# Nanobody design against a bacterial DUF2442 domain-containing protein

The target, a bacterial DUF2442 domain-containing protein: MLSINSAKYADKYNLQLTFNNGREGMVNLEDIVLKDKRKIFLKLKDISNFKNFKVDHSTVVWFNELDLAPEYLFYLAFKEDKNLQGQFKKWGYIA

The starting nanobody, numbered sequentially like the target: QVQLQESGGGLVQPGGSLRLSCAASGTISSFLIMGWYRQAPGKERELVASIFSSGGTNYAESVEGRFTISRDNVKNTLYLQMNSLKPEDTAMYYCRDDVTNSWGQGTQVTVSS

Predicted complex (target, then binder):
């Protein structure tokens, strides 16, 4: 089961993540922050709120309420990796 | 977390049709990626179809041409239209918010003569 071991704020809406499979990657969360209009995501536009995350129960969490899917985070980190495109399609993250 | 509730499952004969519904507690027009998944007894949960906020879609090879994913942003409902059903489509069907890993509780589809 894919999970997040650690996360660090980088800049803007970027986090540096370490996954339990030993891979490390940068995720850009700008799309969910700017395009998802649910109130919980609107709060993340404020960078001080965005920085106030934690790793809890194997993923990145805000406000003890908003959990991101580890597979989504992995997709964002490695979406240009040619060897992973089949997996991302199988997970439903690409057409 | 958004709450998701599936409905529309049932017993249908091979060649028949069903439409599954997934009611969301939030505004689904803003969800970046939603999907339908299924799990047959003794098997792993697998993707059936995804829909993106852009309107793009993705289908498993086993259902392409027979199933259609869609959504109604006014009703906050995701749909799966299932046509030309086969016995191998028998499974529990789940809807999901693929960004926040939110799942519905499932609706059973059984295709049997």
């Amino acid at each position: 089961m894919l999970s997040i071991n650690s996360a660090k704020y980088a800049d803007k809406y970027n986090l540096q993540l370490t996954f339990n499979n030993g891979r490390e990657g940068m995720v850009n969360l700008e799309d969910i922050v700017l395009k998802d209009k649910r109130k919980i995501f609107l709060k993340l536009k404020d960078i001080s709120n965005f920085k106030n995350f934690k790793v809890d129960h194997s993923t990145v969490v805000w406000f003890n309420e908003l959990d991101l899917a580890p597979e989504y985070l992995f997709y964002l980190a490695f979406k240009e990796d040619k060897n992973l495109q089949g997996q991302f399609k199988k997970w439903g993250y690409i057409a | 977390q958004v709450q998701l509730q599936e409905s529309g499952g049932g017993l249908v004969q091979p060649g028949g049709s069903l439409r599954l519904s997934c009611a969301a507690s939030g505004t689904i027009s803003s969800f970046l990626i939603m999907g339908w998944y299924r799990q047959a007894p003794g098997k792993e949960r697998e993707l059936v179809a995804s829909i993106f906020s852009s309107g793009g879609t993705n289908y498993a090879e086993s259902v392409e041409g027979r199933f259609t994913i869609s959504r109604d942003n006014v009703k906050n409902t995701l749909y799966l239209q299932m046509n030309s059903l086969k016995p191998e489509d028998t499974a529990m069907y789940y809807c999901r918010d693929d960004v926040t890993n939110s799942w519905g509780q499932g609706t059973q589809v059984t295709v049997s003569s």

All structures and binding outcomes here come from computation, not from measurement.

## The CDR1 and CDR3 loops

My guess from the prediction is that L32V/D97N greatly weakens binding. In the starting design, binder Leu32 rests against the target's Asp31 and Ile32, and binder Asp97 forms a salt bridge with target Arg38. Valine has less reach and asparagine has no charge, so either could be at fault. The variant finds no reliable pose, and the starting sequence remains our working design.

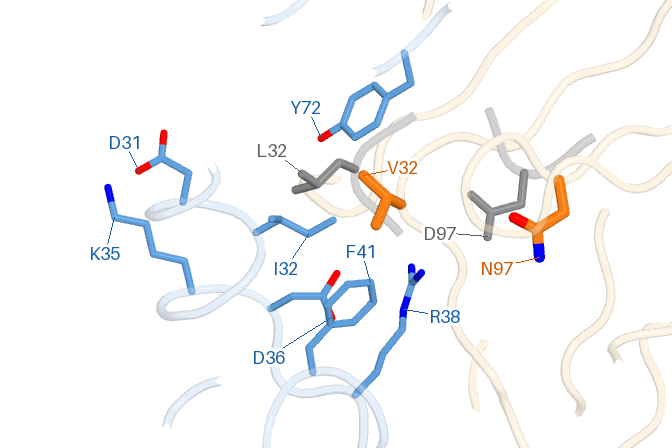
L32V/D97N near target Asp31, Ile32 and Arg38, with old side chains gray, new ones orange and target residues blue. Throughout, dashed lines are the polar contacts of just the one model drawn; the description keeps to bonds found in a majority of the models.

Predicted affinity after T100P falls sharply. Thr100, in CDR3, lies against the target's Phe41 and Leu66, and with proline there the model cannot place the binder convincingly. Proline removes a backbone NH and restricts the chain, so I suspect it distorts the loop.

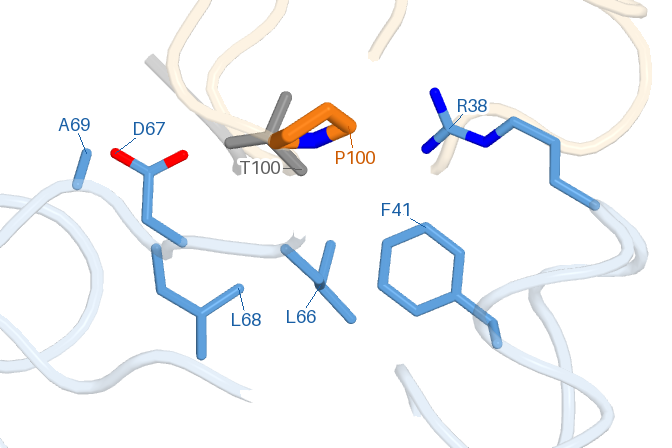
T100P beside target Phe41 and Leu66.

The computed affinity of S30D/L32Y/T57S exceeds that of the working design. Binder Ser30 hydrogen-bonded to target Asp36; Asp30 instead makes a main-chain hydrogen bond with target Lys37 and nestles against Lys37 and Arg38, where a negative charge should be welcome. Binder Tyr32 spans the target's Ile32, Lys35 and Asp36, bonding to the last through its own backbone. In CDR2, Ser57 gives up threonine's faint contact with target Ala95.

Elsewhere, binder Val99 gains target Phe41, while CDR2 loses some hold on the target's Lys89, Ile94 and Ala95. No single mutation can take the credit, and we carry all three forward.

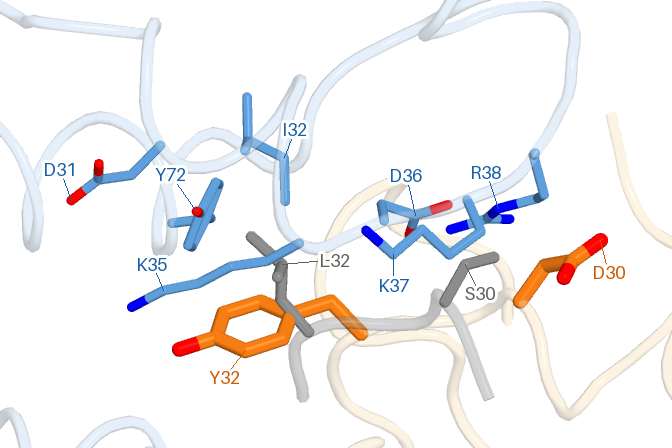
L32Y and S30D among target Ile32, Lys35, Asp36, Lys37 and Arg38.

The Y32H/D97H variant is predicted to bind far worse. It trades the binder's broad tyrosine for a smaller, more polar ring and removes the acid paired with target Arg38. With no dependable pose, I cannot separate the two effects.

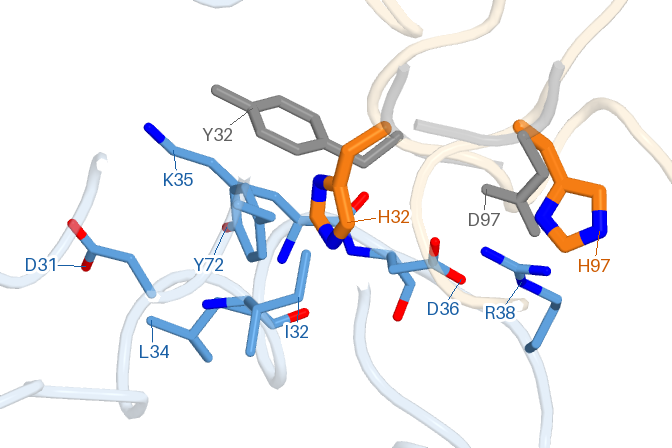
Y32H/D97H laid onto the working design's pose, near target Ile32, Asp36 and Arg38.

The binder with F31L/I33K/S53T badly underperforms the working design in the model. Binder Phe31 lay against target Arg38, whereas leucine only grazes target Lys35. Binder Lys33 keeps isoleucine's contact with target Tyr93 and adds Gly92, but brings a charge to a formerly nonpolar position. Thr53, in CDR2, loses serine's marginal touch on target Lys35. Despite new contacts from binder Val2 and Phe52, Asp30 lets go of the target's Lys37 and Arg38, which suggests that CDR1 has been unseated.

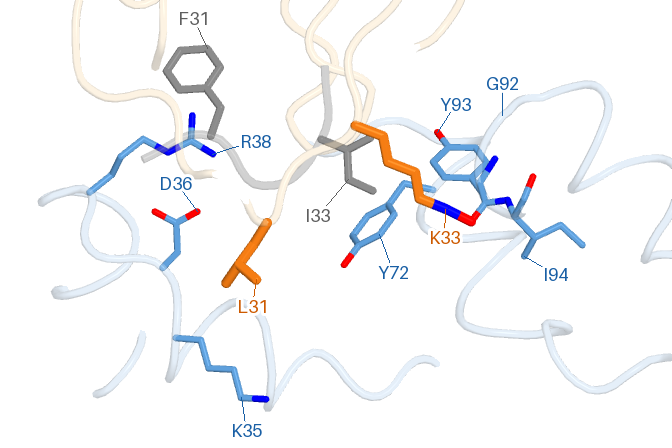
I33K and F31L with target Lys35, Arg38, Gly92 and Tyr93.

## Around the target's Arg38 and Phe41

I expect from the calculation that D30Y/F31V/D97Q weakens binding severely. All three original binder residues touch target Arg38, and the mutations strip two negative charges and the phenylalanine ring from around it. No credible complex emerges.

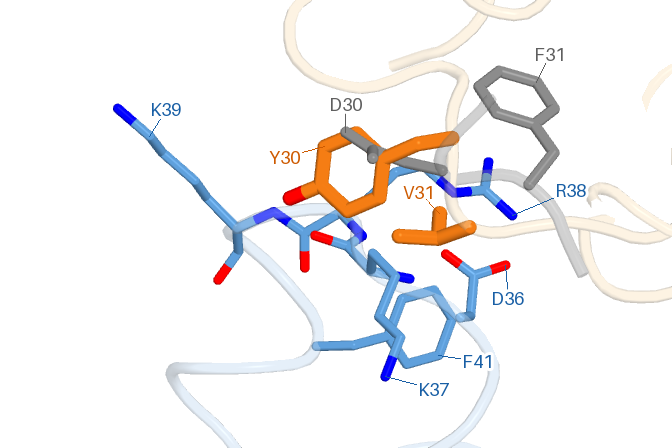
D30Y and F31V overlaid on the working design's pose, by target Lys37 and Arg38.

Modelled affinity after Y32R/V99R is greatly reduced. Binder Val99 normally sits against a hydrophobic patch formed by target Ile32, Phe41 and Tyr72, with its main chain bonded to that of Ala69. A long, charged arginine seems ill suited there, and the one replacing binder Tyr32 would lie near target Lys35. Either might explain why the pose becomes uncertain.

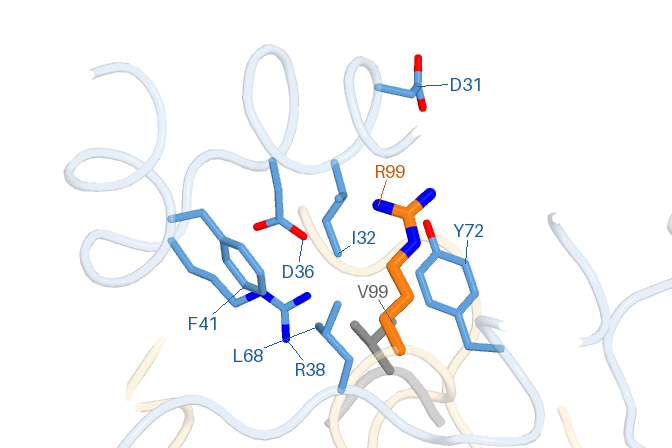
V99R with target Ile32, Phe41 and Tyr72.

The predicted affinity of D30Y alone trails the working design's by a wide margin, again without a trustworthy pose. Serine and aspartate both allow docking at this binder position, so charge cannot be the whole story. More likely, tyrosine is too bulky where CDR1 runs close to the target's Lys37 and Arg38.

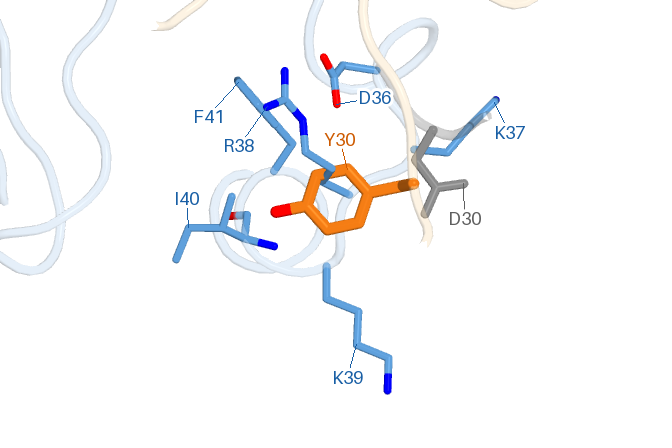
D30Y set onto the working design's pose, beside target Asp36, Lys37 and Arg38.

The D30Y/T100D variant is also computed to bind much worse and has no settled pose. It adds a carboxylate where binder Thr100 meets target Phe41, but D30Y is so damaging by itself that we learn little about the second mutation.

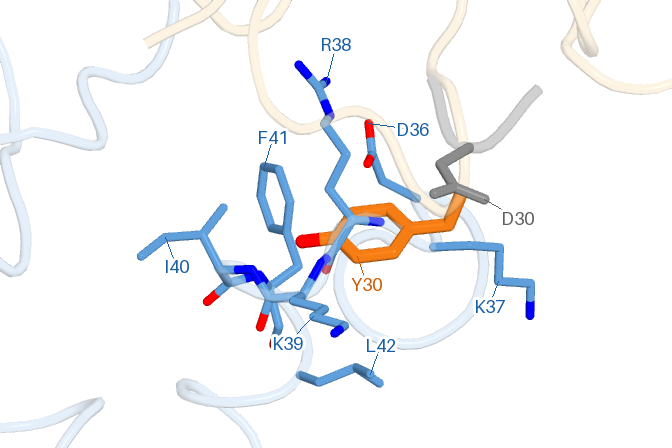
D30Y superposed on the working design's pose, near target Lys37, Arg38 and Phe41.

The binder with S53Y/T100D falls far short of the working design in the prediction, and cannot be docked with confidence. Aspartate would pay to shed its water against the target's Phe41 ring. However, tyrosine also adds considerable bulk where binder Ser53 only brushed target Lys35, so the blame stays unresolved.

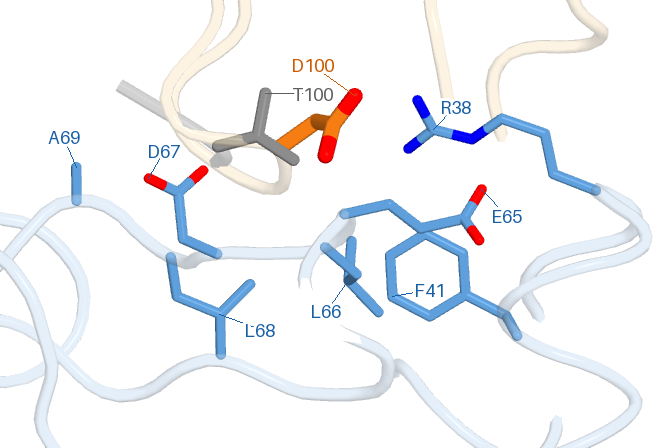
T100D next to target Phe41 and Leu66.

My reading of the model is that D97N by itself greatly weakens binding. Asparagine has nearly the shape of aspartate but cannot form the salt bridge to target Arg38, and the pose is no longer reliable. That points to the charge, and it could account for the first design's result without involving L32V.

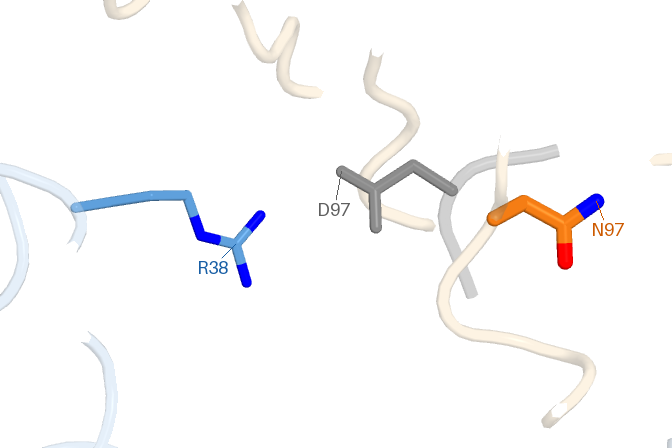
D97N with target Arg38.

Expected affinity after F31L/Y32F is reduced. Binder Leu31 still touches target Arg38. Binder Phe32 keeps the target's Ile32 and Lys35 but loses Asp36, hydrogen bond included. That bond came from the binder's backbone, so I would infer a shift of the loop rather than simply a missing hydroxyl. Binder Asp30 and Val99 also slip from target Arg38 and Phe41 respectively, and gains at binder Asn58 and Thr100 apparently do not compensate.

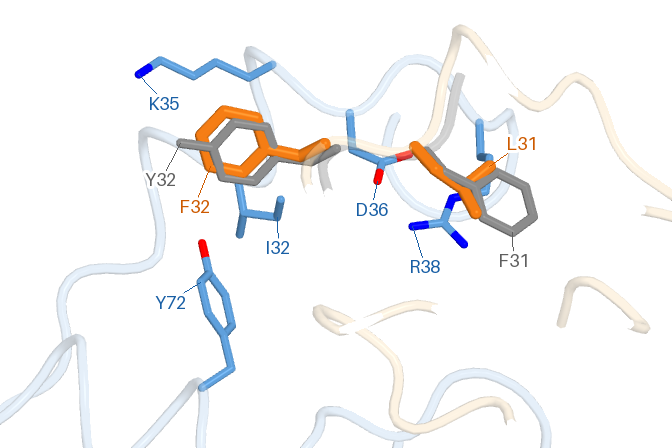
Y32F and F31L with target Ile32, Lys35, Asp36 and Arg38.

The computed affinity of D97Q lies far below the working design's, with no convincing pose. Glutamine offers extra reach and can hydrogen-bond, but like asparagine it is neutral. Target Arg38 appears to need an acidic partner here.

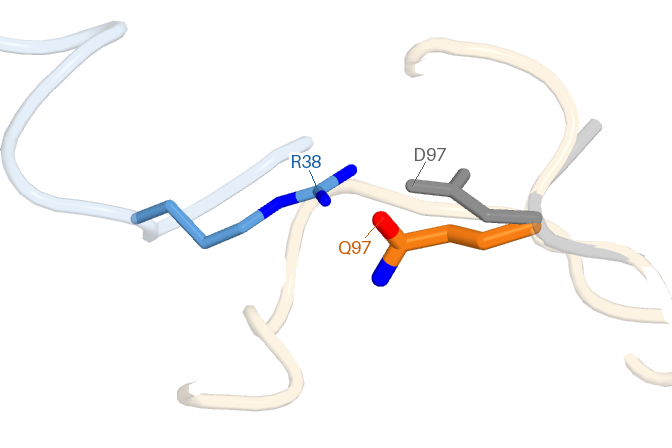
D97Q placed on the working design's pose, with target Arg38.

## The target's C-terminal segment and the CDR1 edge

The Y32F/N58R variant is predicted to bind much worse. This time binder Phe32 makes no lasting contact at all. In CDR2, Asn58 hydrogen-bonded to the backbone of target Ile94; arginine bonds to that of Lys89 instead, lying along this lysine while retaining Ala95. The two positive charges may sit poorly together, though the detachment in CDR1 could matter as much.

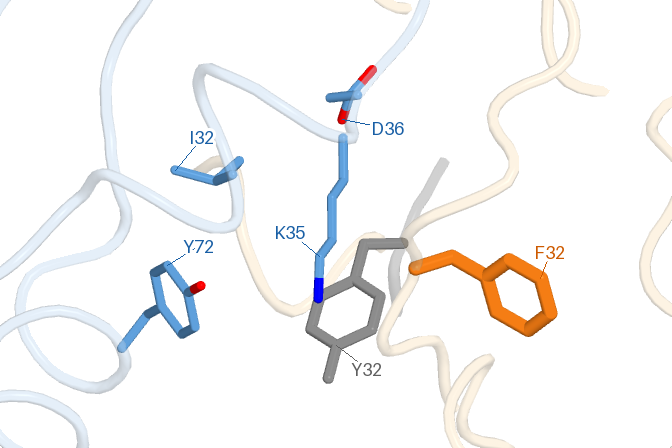
Y32F near target Ile32, Lys35 and Asp36.

The binder with D98L outbinds the working design by a large margin in the model. Asp98, in CDR3, lay against target Tyr93 and hydrogen-bonded to it through the binder's backbone, with no salt bridge to offset its charge. Leucine keeps both interactions and extends to target Gly92, while framework Leu47 picks up target Trp91. The gain probably comes from putting a nonpolar side chain against an aromatic surface where a carboxylate was costly to bury. D98L joins the working design.

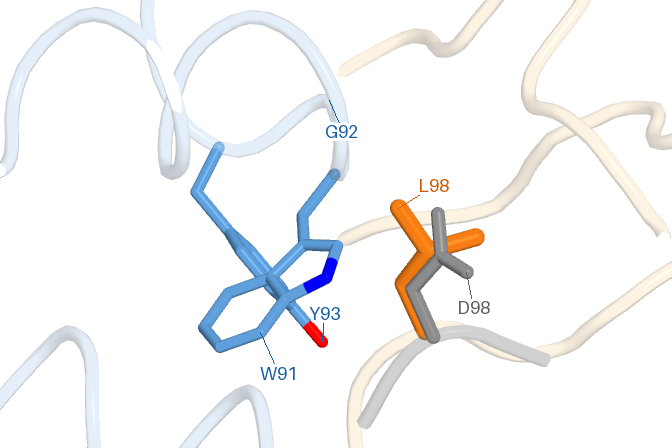
D98L against target Trp91, Gly92 and Tyr93.

Going by the prediction, I expect Y32L/I33L to weaken binding. Binder Leu32 reaches the same target residues as tyrosine and keeps the backbone bond to Asp36, while binder Leu33 still touches target Tyr93. The contacts do not explain the drop.

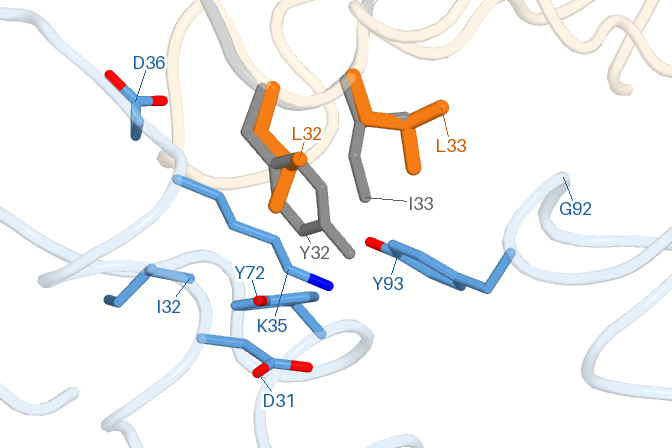
Y32L/I33L with target Ile32, Lys35, Asp36 and Tyr93.

Predicted affinity after M34L/F52Y improves. Neither methionine nor leucine at binder position 34 steadily touches the target. In CDR2, Tyr52 keeps phenylalanine's contact with target Tyr93 and adds a hydrogen bond to its backbone, while binder Asn58 exchanges its bond to target Ile94 for packing. The new hydroxyl is the natural explanation, although I cannot exclude an indirect effect of Leu34. We keep both mutations.

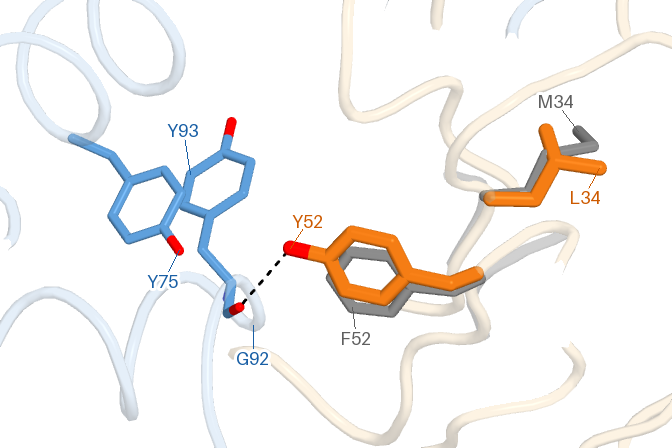
F52Y and M34L with target Tyr75, Gly92 and Tyr93.

## The interface as a whole

The best design carries S30D/L32Y/M34L/F52Y/T57S/D98L. It is predicted to bind far better than the start, with a confidently modelled interface.

Its sequence is: QVQLQESGGGLVQPGGSLRLSCAASGTISDFYILGWYRQAPGKERELVASIYSSGGSNYAESVEGRFTISRDNVKNTLYLQMNSLKPEDTAMYYCRDLVTNSWGQGTQVTVSS

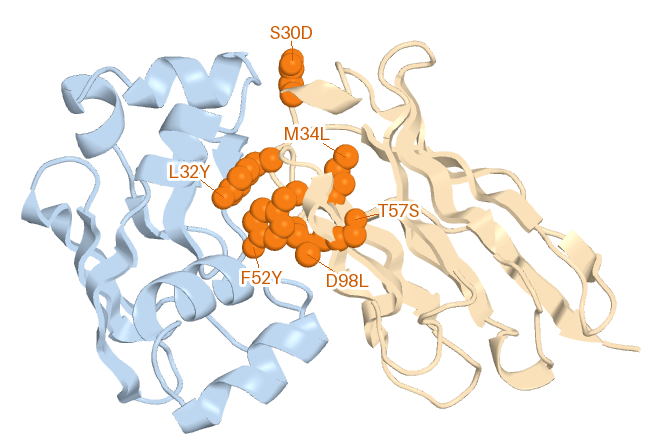
The final complex, target pale blue and binder pale orange, with side chains that differ from the start as orange spheres.

Around the target's Lys37 and Arg38, the predictions favor an aspartate at binder position 97 and a small polar residue at 30. They also lean toward Phe31 against Arg38 and Tyr32 across the target's Ile32, Lys35 and Asp36, though those two were never varied alone.

Around target Tyr93, they favor nonpolar and aromatic side chains on the binder: Leu98 most clearly, along with Ile33 and Tyr52. Binder Tyr37, Ser50, Tyr52 and Asn58 supply hydrogen bonds to the backbone of that C-terminal segment. Binder Val99 and Thr100 cover the patch around target Phe41, and Arg96 pairs with target Glu71, a salt bridge that was never tested.

The clearest things to avoid in the binder, by these predictions, are a neutral residue at 97, a bulky ring at 30, proline at 100 and aspartate at 98. New charges at 33, 58, 99 and 100 also look unfavorable, but that evidence comes only from combined mutations.